User: My target is a NifU-like protein, and I have a 93-residue minibinder to start from.

Target sequence: MSGLEDLYQELILDHSKRPHGKGLLGAGDDPHTAESHQRNPICGDDITLRARVSDDGERITEVSWEGSGCSISQASASMLTELVIGHSRAEAAELIDGFREALRSRGAIELDEDVYGDAAALTGVSRYVARVKCAMLGWVALEDALLRA

Starting binder: GPTVDEVVDRLRELLAQARDARSDDERRRLAYKMGRAAFKPVEPVDAGRVLAQMIEAVEVAENDEPLRPIYGLLSRFLSLLIKEYPEAAAALR

Computed backbone of the complex, before any changes:
Amino acid sequence: MSGLEDLYQELILDHSKRPHGKGLLGAGDDPHTAESHQRNPICGDDITLRARVSDDGERITEVSWEGSGCSISQASASMLTELVIGHSRAEAAELIDGFREALRSRGAIELDEDVYGDAAALTGVSRYVARVKCAMLGWVALEDALLRA
Amino acid sequence: GPTVDEVVDRLRELLAQARDARSDDERRRLAYKMGRAAFKPVEPVDAGRVLAQMIEAVEVAENDEPLRPIYGLLSRFLSLLIKEYPEAAAALR
Repeated sequence: MSGLEDLYQELILDHSKRPHGKGLLGAGDDPHTAESHQRNPICGDDITLRARVSDDGERITEVSWEGSGCSISQASASMLTELVIGHSRAEAAELIDGFREALRSRGAIELDEDVYGDAAALTGVSRYVARVKCAMLGWVALEDALLRA
Repeated sequence: GPTVDEVVDRLRELLAQARDARSDDERRRLAYKMGRAAFKPVEPVDAGRVLAQMIEAVEVAENDEPLRPIYGLLSRFLSLLIKEYPEAAAALR
């Protein structure tokens, strides 16, 4: 499906140029905000990600991040930010697990657009082991941040 | 997946939302949603209807000032869709 793959490449590039959630938000003393720093030693990409949950601890209300990296790591963090705001912590954990499984599948599992929205554009990344880590970086950071929040 | 009627209706709805959008960033996001909707699998006999709807969307974006900023994106998506359905595209000529 080369036409859809080309569309996905354009969407990845657009997210990397116009990222959602880039620019750390929040003060370090907010009890409902947690931060994670992750680095991919293969490509050198890094991310610092903050997640804020609602006062009852149930829903993600903010995600913000900063970092340096390739188009894939930047686009993936942008797509993740857009996807998870408003979801419960449990729903986000399921999304992260499913994303990880699909990206480690070497193309056997496609990301469902109805579930993953723009992040479905990352389906093809699973064929390139080095790029899997780039795509996972922000998702691992969110997973870690949500465990502390 | 969606029926061809659902795809065509979704494309029309997204274009209307893009007309009413408050920023070019929002228009661009809606255009990418149109691209993804247009690539939802349909039966080959129905591909001509999706192509025809995208052709209409490109024409509307060319001639409607609020939509002018997404004309290039929609034209690119139409080109990609033609590559996906070469027989249906040839039949429209």

Where does the binder sit?

Expert: Mainly along the target's N-terminal helix, where Leu4, Leu7 and Leu11 lie among the acidic Asp6, Glu10 and Asp14. The target's Glu113, Asp114 and Asp118 form an acidic patch alongside. The binder faces this site with its second and fourth helices. All structures and binding effects here come from computation, not measurement.

User: With arginine in place of Lys40, would the binder hold the target more firmly?

Expert: No, it is predicted to hold about as firmly as before. Lys40 sits in a binder loop and forms salt bridges with the target's Glu113 and Asp114. Arginine makes the same pairings, so either long, positive side chain seems to serve. The starting sequence remains the working design.

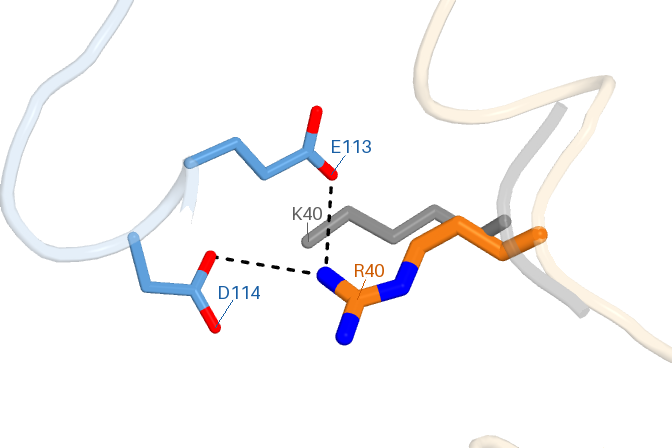
Arginine in place of Lys40 beside target Glu113 and Asp114, with the old side chain gray, the new one orange and target residues blue. The close-ups each come from a single predicted structure, whose polar contacts are dashed; a bond that most other predictions lack is treated as absent in the text.

User: Would phenylalanine in place of Tyr32 give me a better binder?

Expert: Yes, a better one is predicted. On the binder's second helix, Tyr32 lies against target Glu10, Leu11 and Asp14 and hydrogen-bonds to the backbone of Glu10. Phenylalanine gives up that bond but keeps the packing, which suggests that the hydroxyl does not repay the cost of taking it out of water. This substitution joins the working design.

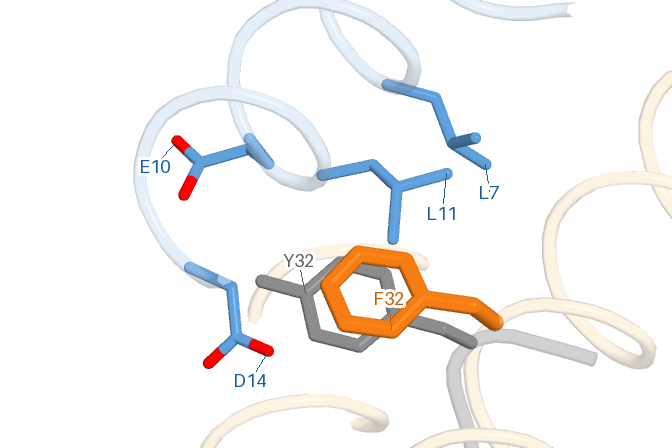
Phenylalanine in place of Tyr32, with target Leu7, Glu10, Leu11 and Asp14.

User: What should I expect from aspartate in place of Arg36?

Expert: Greatly diminished binding is expected. Arg36, on the binder's second helix, forms salt bridges with target Glu113 and Asp118 and a hydrogen bond to the backbone of Gly117. The mutant cannot be placed reliably on the target, so its contacts are unknown, though repulsion from the acidic patch is a plausible cause. Arg36 stays.

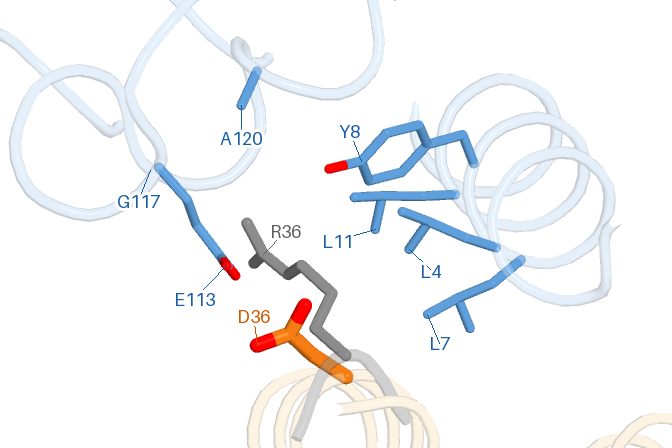
Aspartate in place of Arg36, with target residues including Leu7, Leu11, Glu113 and Gly117.

User: With alanine in place of Arg29, how does the binder compare with the working design?

Expert: It is predicted to bind comparably. Arg29 reaches from the second helix to pair with target Glu82, whereas alanine makes no lasting contact. The binder's Arg76 also stops packing against target Glu10. Neither contact appears essential, and the working design is unchanged.

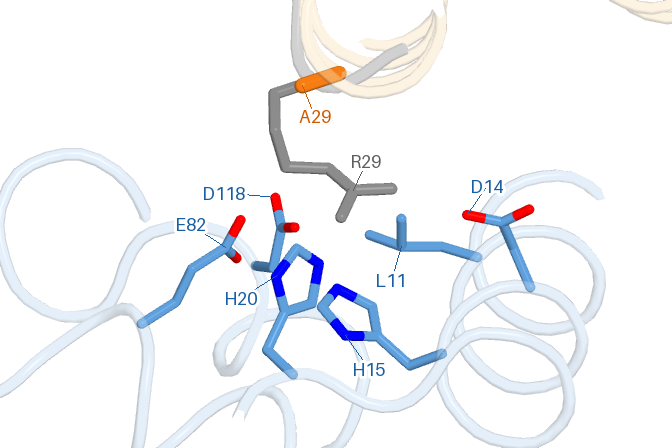
Alanine in place of Arg29, with target residues including Asp14, His20 and Glu82.

User: Does the mutant with tyrosine in place of Leu80 retain less affinity?

Expert: No, its predicted affinity is much higher. Leu80, on the binder's fourth helix, touches target Asp6 and Leu7. Tyrosine keeps both, extends to target Gly3 and Glu10, and hydrogen-bonds to Glu10. The binder's Phe77 now also meets that glutamate, and its Lys83 reaches target Met1 and Ser2, although its Arg28 loses a salt bridge to target Asp14. A broad ring with a polar tip seems well matched to this partly greasy, partly acidic surface. Tyr80 is carried forward with Phe32.

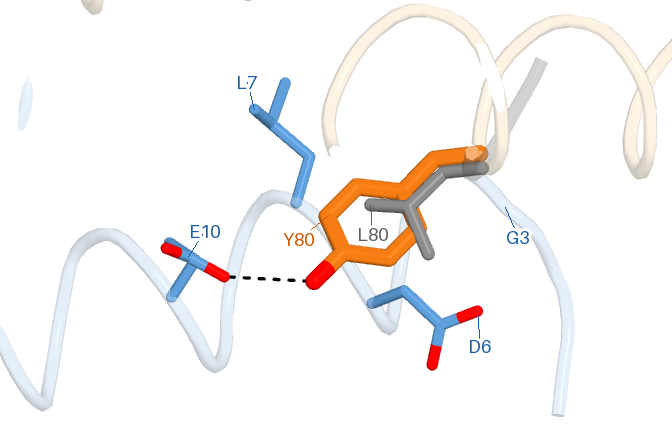
Tyrosine in place of Leu80, with target Gly3, Asp6, Leu7 and Glu10.

User: Would histidine in place of Lys40 make the binder hold on more firmly?

Expert: No, less firmly, according to the prediction. The loop's salt bridges to target Glu113 and Asp114 disappear, and histidine finds no stable partner. The binder's Lys83 also loses touch with target Gly3. Histidine is shorter than lysine or arginine and mostly neutral, which probably explains why it cannot stand in for them. Lys40 is kept.

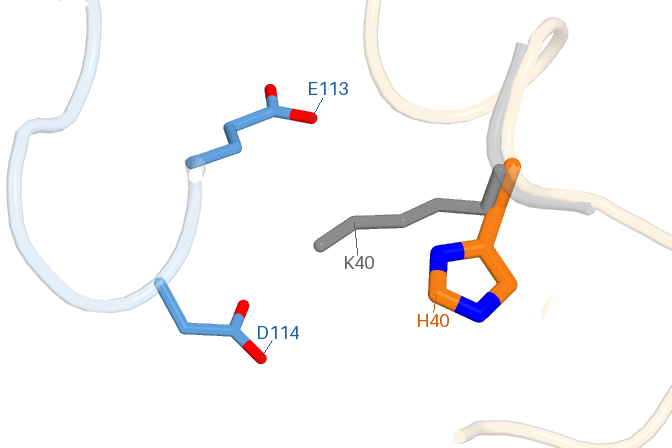
Histidine in place of Lys40, with target Glu113 and Asp114.

User: If I ordered valine in place of Gly35, would I have a better binder?

Expert: No, a far worse one is predicted. Gly35, on the second helix, only grazes target Leu7. Valine packs against that leucine, but the binder's Phe39 and Tyr80 lose contact with it, and its Phe77 leaves target Glu10. New polar contacts from binder Arg28 and Arg29 to target Asp14, and from Arg29 to target His15, do not compensate. The added bulk may wedge the aromatic rings away from the target helix. Gly35 stays.

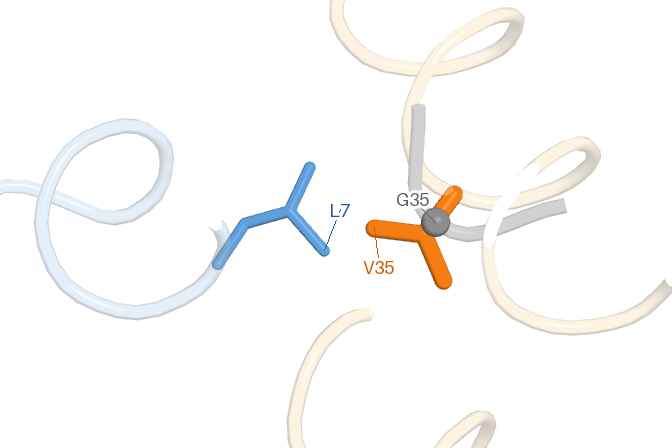
Valine in place of Gly35, with target Leu7.

User: What is the expected outcome of arginine in place of Tyr80?

Expert: Much weaker predicted binding. Arginine forms salt bridges with target Asp6 and Glu10, but gives up the ring's packing against Gly3, Leu7 and Glu10. Among other shifts, the binder's Lys40 loses its bridge to target Asp114, while its Arg28 regains one to target Asp14. Complementary charge apparently cannot replace the ring's fit, so the working design keeps Tyr80.

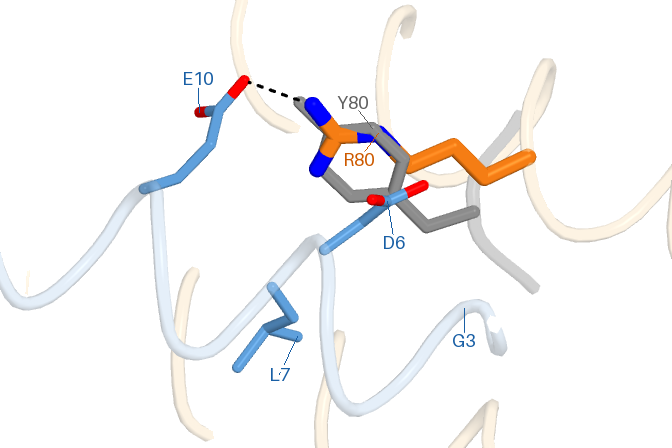
Arginine in place of Tyr80, with target Gly3, Asp6, Leu7 and Glu10.

User: Now that Tyr80 is present, how does aspartate in place of Arg36 compare with the working design?

Expert: It is again predicted to bind far worse. Arginine here lies against target Glu113 and Gly117 and pairs with Glu113 and Asp118, while the mutant once more has no trustworthy bound arrangement. The gain on the fourth helix seems unable to offset an acid facing other acids, and the substitution is left out.

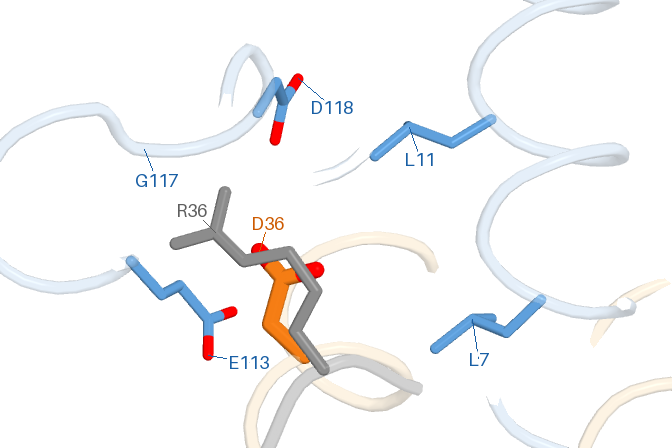
Aspartate in place of Arg36, laid onto the earlier design's pose, with target Leu7, Leu11, Glu113, Gly117 and Asp118.

User: Does aspartate in place of Lys83 leave the binder with less affinity?

Expert: Yes, its computed affinity is lower. From the fourth helix, Lys83 hydrogen-bonds to the backbone of target Met1, rests against Ser2 and Gly3, and forms a salt bridge with Asp6. Aspartate loses all of these and puts a negative charge near that same Asp6, probably turning attraction into repulsion. Lys83 remains.

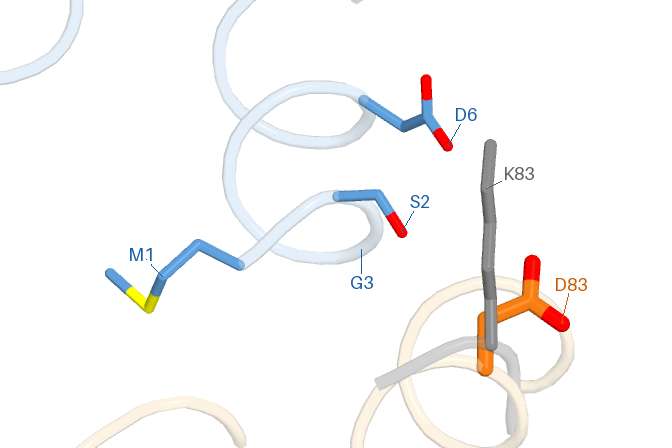
Aspartate in place of Lys83, with target Met1, Ser2, Gly3 and Asp6.

User: Would the binder grip more firmly with leucine in place of Arg36?

Expert: Yes, the modelled grip is firmer. Leucine gives up arginine's salt bridges to target Glu113 and Asp118 and settles against target Leu7 and Leu11 instead. This position can evidently reach either the acidic patch or the helix's leucines, and covering the leucines may be worth more than charge pairs that compete with water. Leu36 joins Phe32 and Tyr80 in the working design.

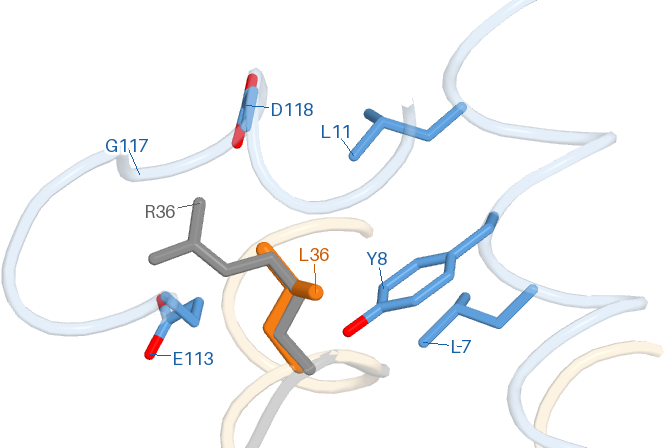
Leucine in place of Arg36, with target residues including Leu7, Leu11, Glu113 and Asp118.

User: Would histidine in place of Leu36 give me a better binder than I have now?

Expert: No, the prediction is an equivalent binder. Histidine trades the contacts with target Leu7 and Leu11 for packing against Glu113 and a hydrogen bond to Asp118, and the binder's Leu73 gains contact with target Glu10. Hydrophobic packing thus seems to be only one option for a medium-sized, largely neutral residue here. Leu36 is retained.

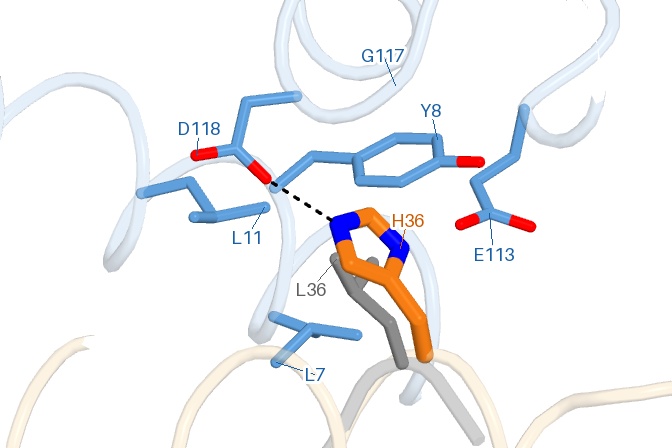
Histidine in place of Leu36, with target residues including Leu7, Leu11, Glu113 and Asp118.

User: What is likely to happen with glutamate in place of Tyr80?

Expert: Binding is expected to fall sharply. Glutamate still touches target Gly3 and Asp6, but loses Leu7 and the hydrogen bond to Glu10, and brings its negative charge close to Asp6. The binder's Leu36, Phe77 and Lys83 lose contacts too, although its Glu84 picks up target Met1. Ring loss and repulsion probably both contribute. Tyr80 stays.

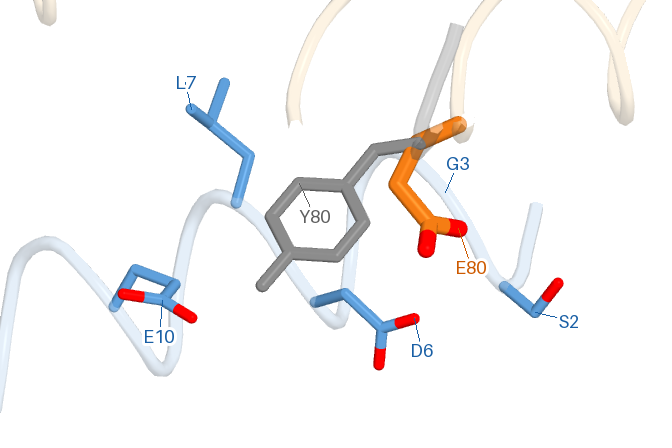
Glutamate in place of Tyr80, with target Ser2, Gly3, Asp6, Leu7 and Glu10.

User: How does isoleucine in place of Phe39 compare with the working design?

Expert: It binds worse in the prediction. Phe39, on the second helix, covers target Gly3, Leu4 and Leu7. Isoleucine meets target Leu4 and Tyr8, and the binder shifts position. Its Pro2 and Asp25 reach target Asp114 and Arg18 respectively, while its Arg28, Phe32 and Leu36 each lose some packing. The flat ring may help seat the binder in a way the branched chain cannot. Phe39 is kept.

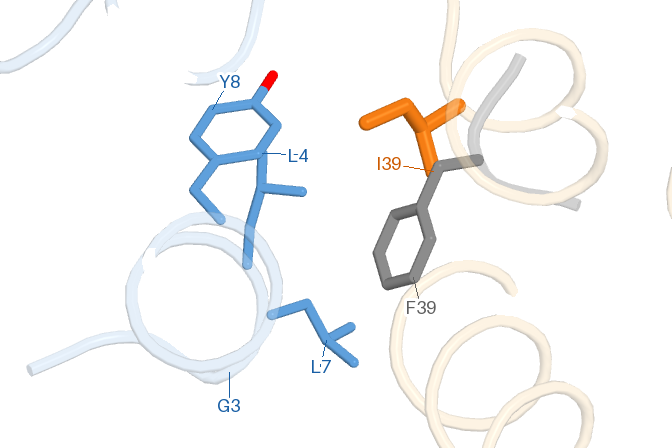
Isoleucine in place of Phe39, with target Gly3, Leu4, Leu7 and Tyr8.

User: Does the mutant with isoleucine in place of Arg28 retain less affinity?

Expert: No, its predicted affinity is about the same. Arg28, on the second helix, pairs with target Asp14 but also lies against the positively charged target Arg18. Isoleucine keeps the contact with Arg18 while shedding both the attraction and the repulsion, and the binder's Asp25 gains a salt bridge to that arginine. These changes may roughly cancel. The working design keeps Arg28.

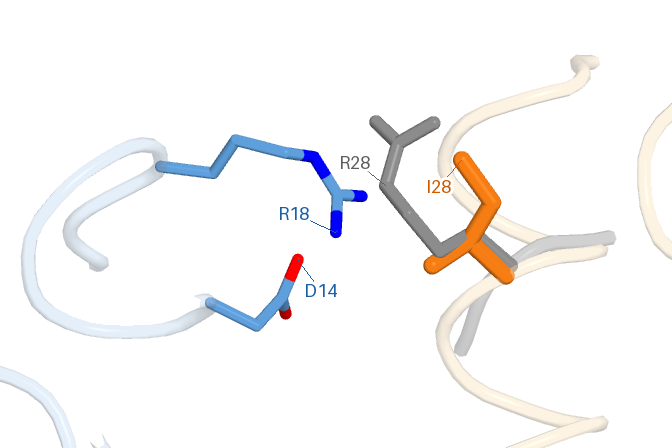
Isoleucine in place of Arg28, with target Asp14 and Arg18.

User: With histidine in place of Phe77, would the hold be firmer?

Expert: No, it is modelled as about equally firm. Phe77, on the fourth helix, touches target Leu7 and Glu10. Histidine keeps only Leu7, and the binder's Leu36 loses contact with target Leu11. A smaller, more polar ring appears adequate here, but with no gain, Phe77 stays.

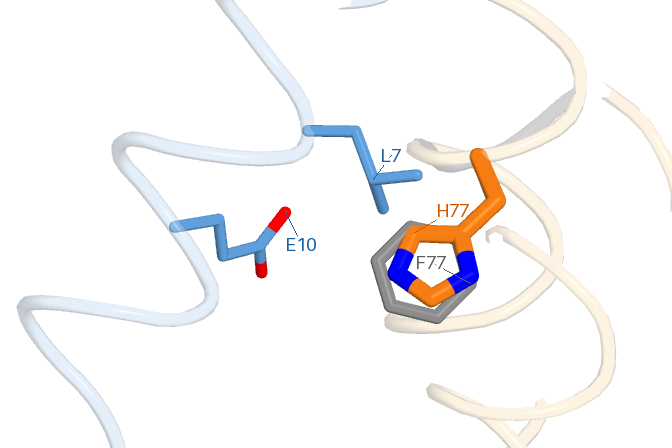
Histidine in place of Phe77, with target Leu7 and Glu10.

User: Would ordering valine in place of Tyr80 get me a better binder?

Expert: No, it is predicted to be much worse. Valine reaches only target Gly3, losing tyrosine's contacts with Asp6, Leu7 and Glu10. The binder's Leu36, Phe39 and Phe77 also lose packing along the target helix. Valine is probably too short to span this surface, and Tyr80 remains.

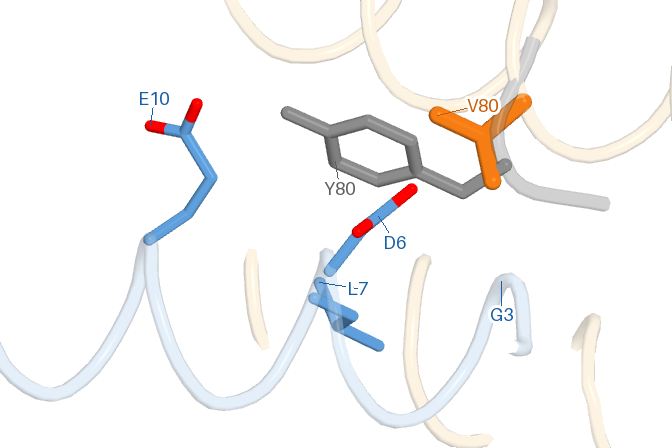
Valine in place of Tyr80, with target Gly3, Asp6, Leu7 and Glu10.

User: Which design comes out best overall?

Expert: The one with phenylalanine in place of Tyr32, leucine in place of Arg36 and tyrosine in place of Leu80. It is predicted to bind far better than the starting binder, and its interface is modelled with confidence.

Final sequence: GPTVDEVVDRLRELLAQARDARSDDERRRLAFKMGLAAFKPVEPVDAGRVLAQMIEAVEVAENDEPLRPIYGLLSRFLSYLIKEYPEAAAALR

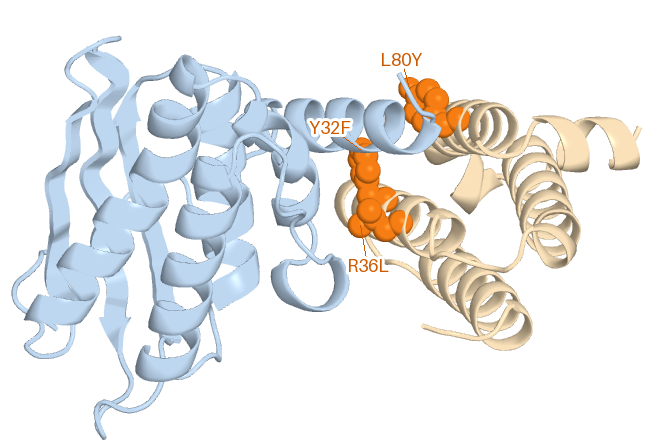
The whole final complex, with the target pale blue, the binder pale orange and the side chains that differ from the start as orange spheres.

User: So what does this target want from a binder?

Expert: The predictions favor aromatic and hydrophobic side chains over the target's Leu4, Leu7 and Leu11, with positive charges at the edges. On the binder, the largest gain comes from tyrosine at position 80, which lies along the target helix and hydrogen-bonds to its Glu10. Leucine, arginine, glutamate and valine all fall far short there. Phenylalanine is favored over tyrosine at 32 and over isoleucine at 39, while position 36 does best with a medium-sized, largely neutral residue, either leucine or histidine.

At the edges, the predictions favor lysine or arginine at binder position 40, facing target Glu113 and Asp114, and lysine at 83, facing target Asp6. Binder positions 28, 29 and 77 tolerate the one substitution tried at each.

They disfavor acids at binder positions 36, 80 and 83, all near target carboxylates, and the bulk of valine at Gly35. They also caution against choosing residues for salt bridges alone: arginine makes them at both 36 and 80, yet uncharged side chains give better predicted binding at each.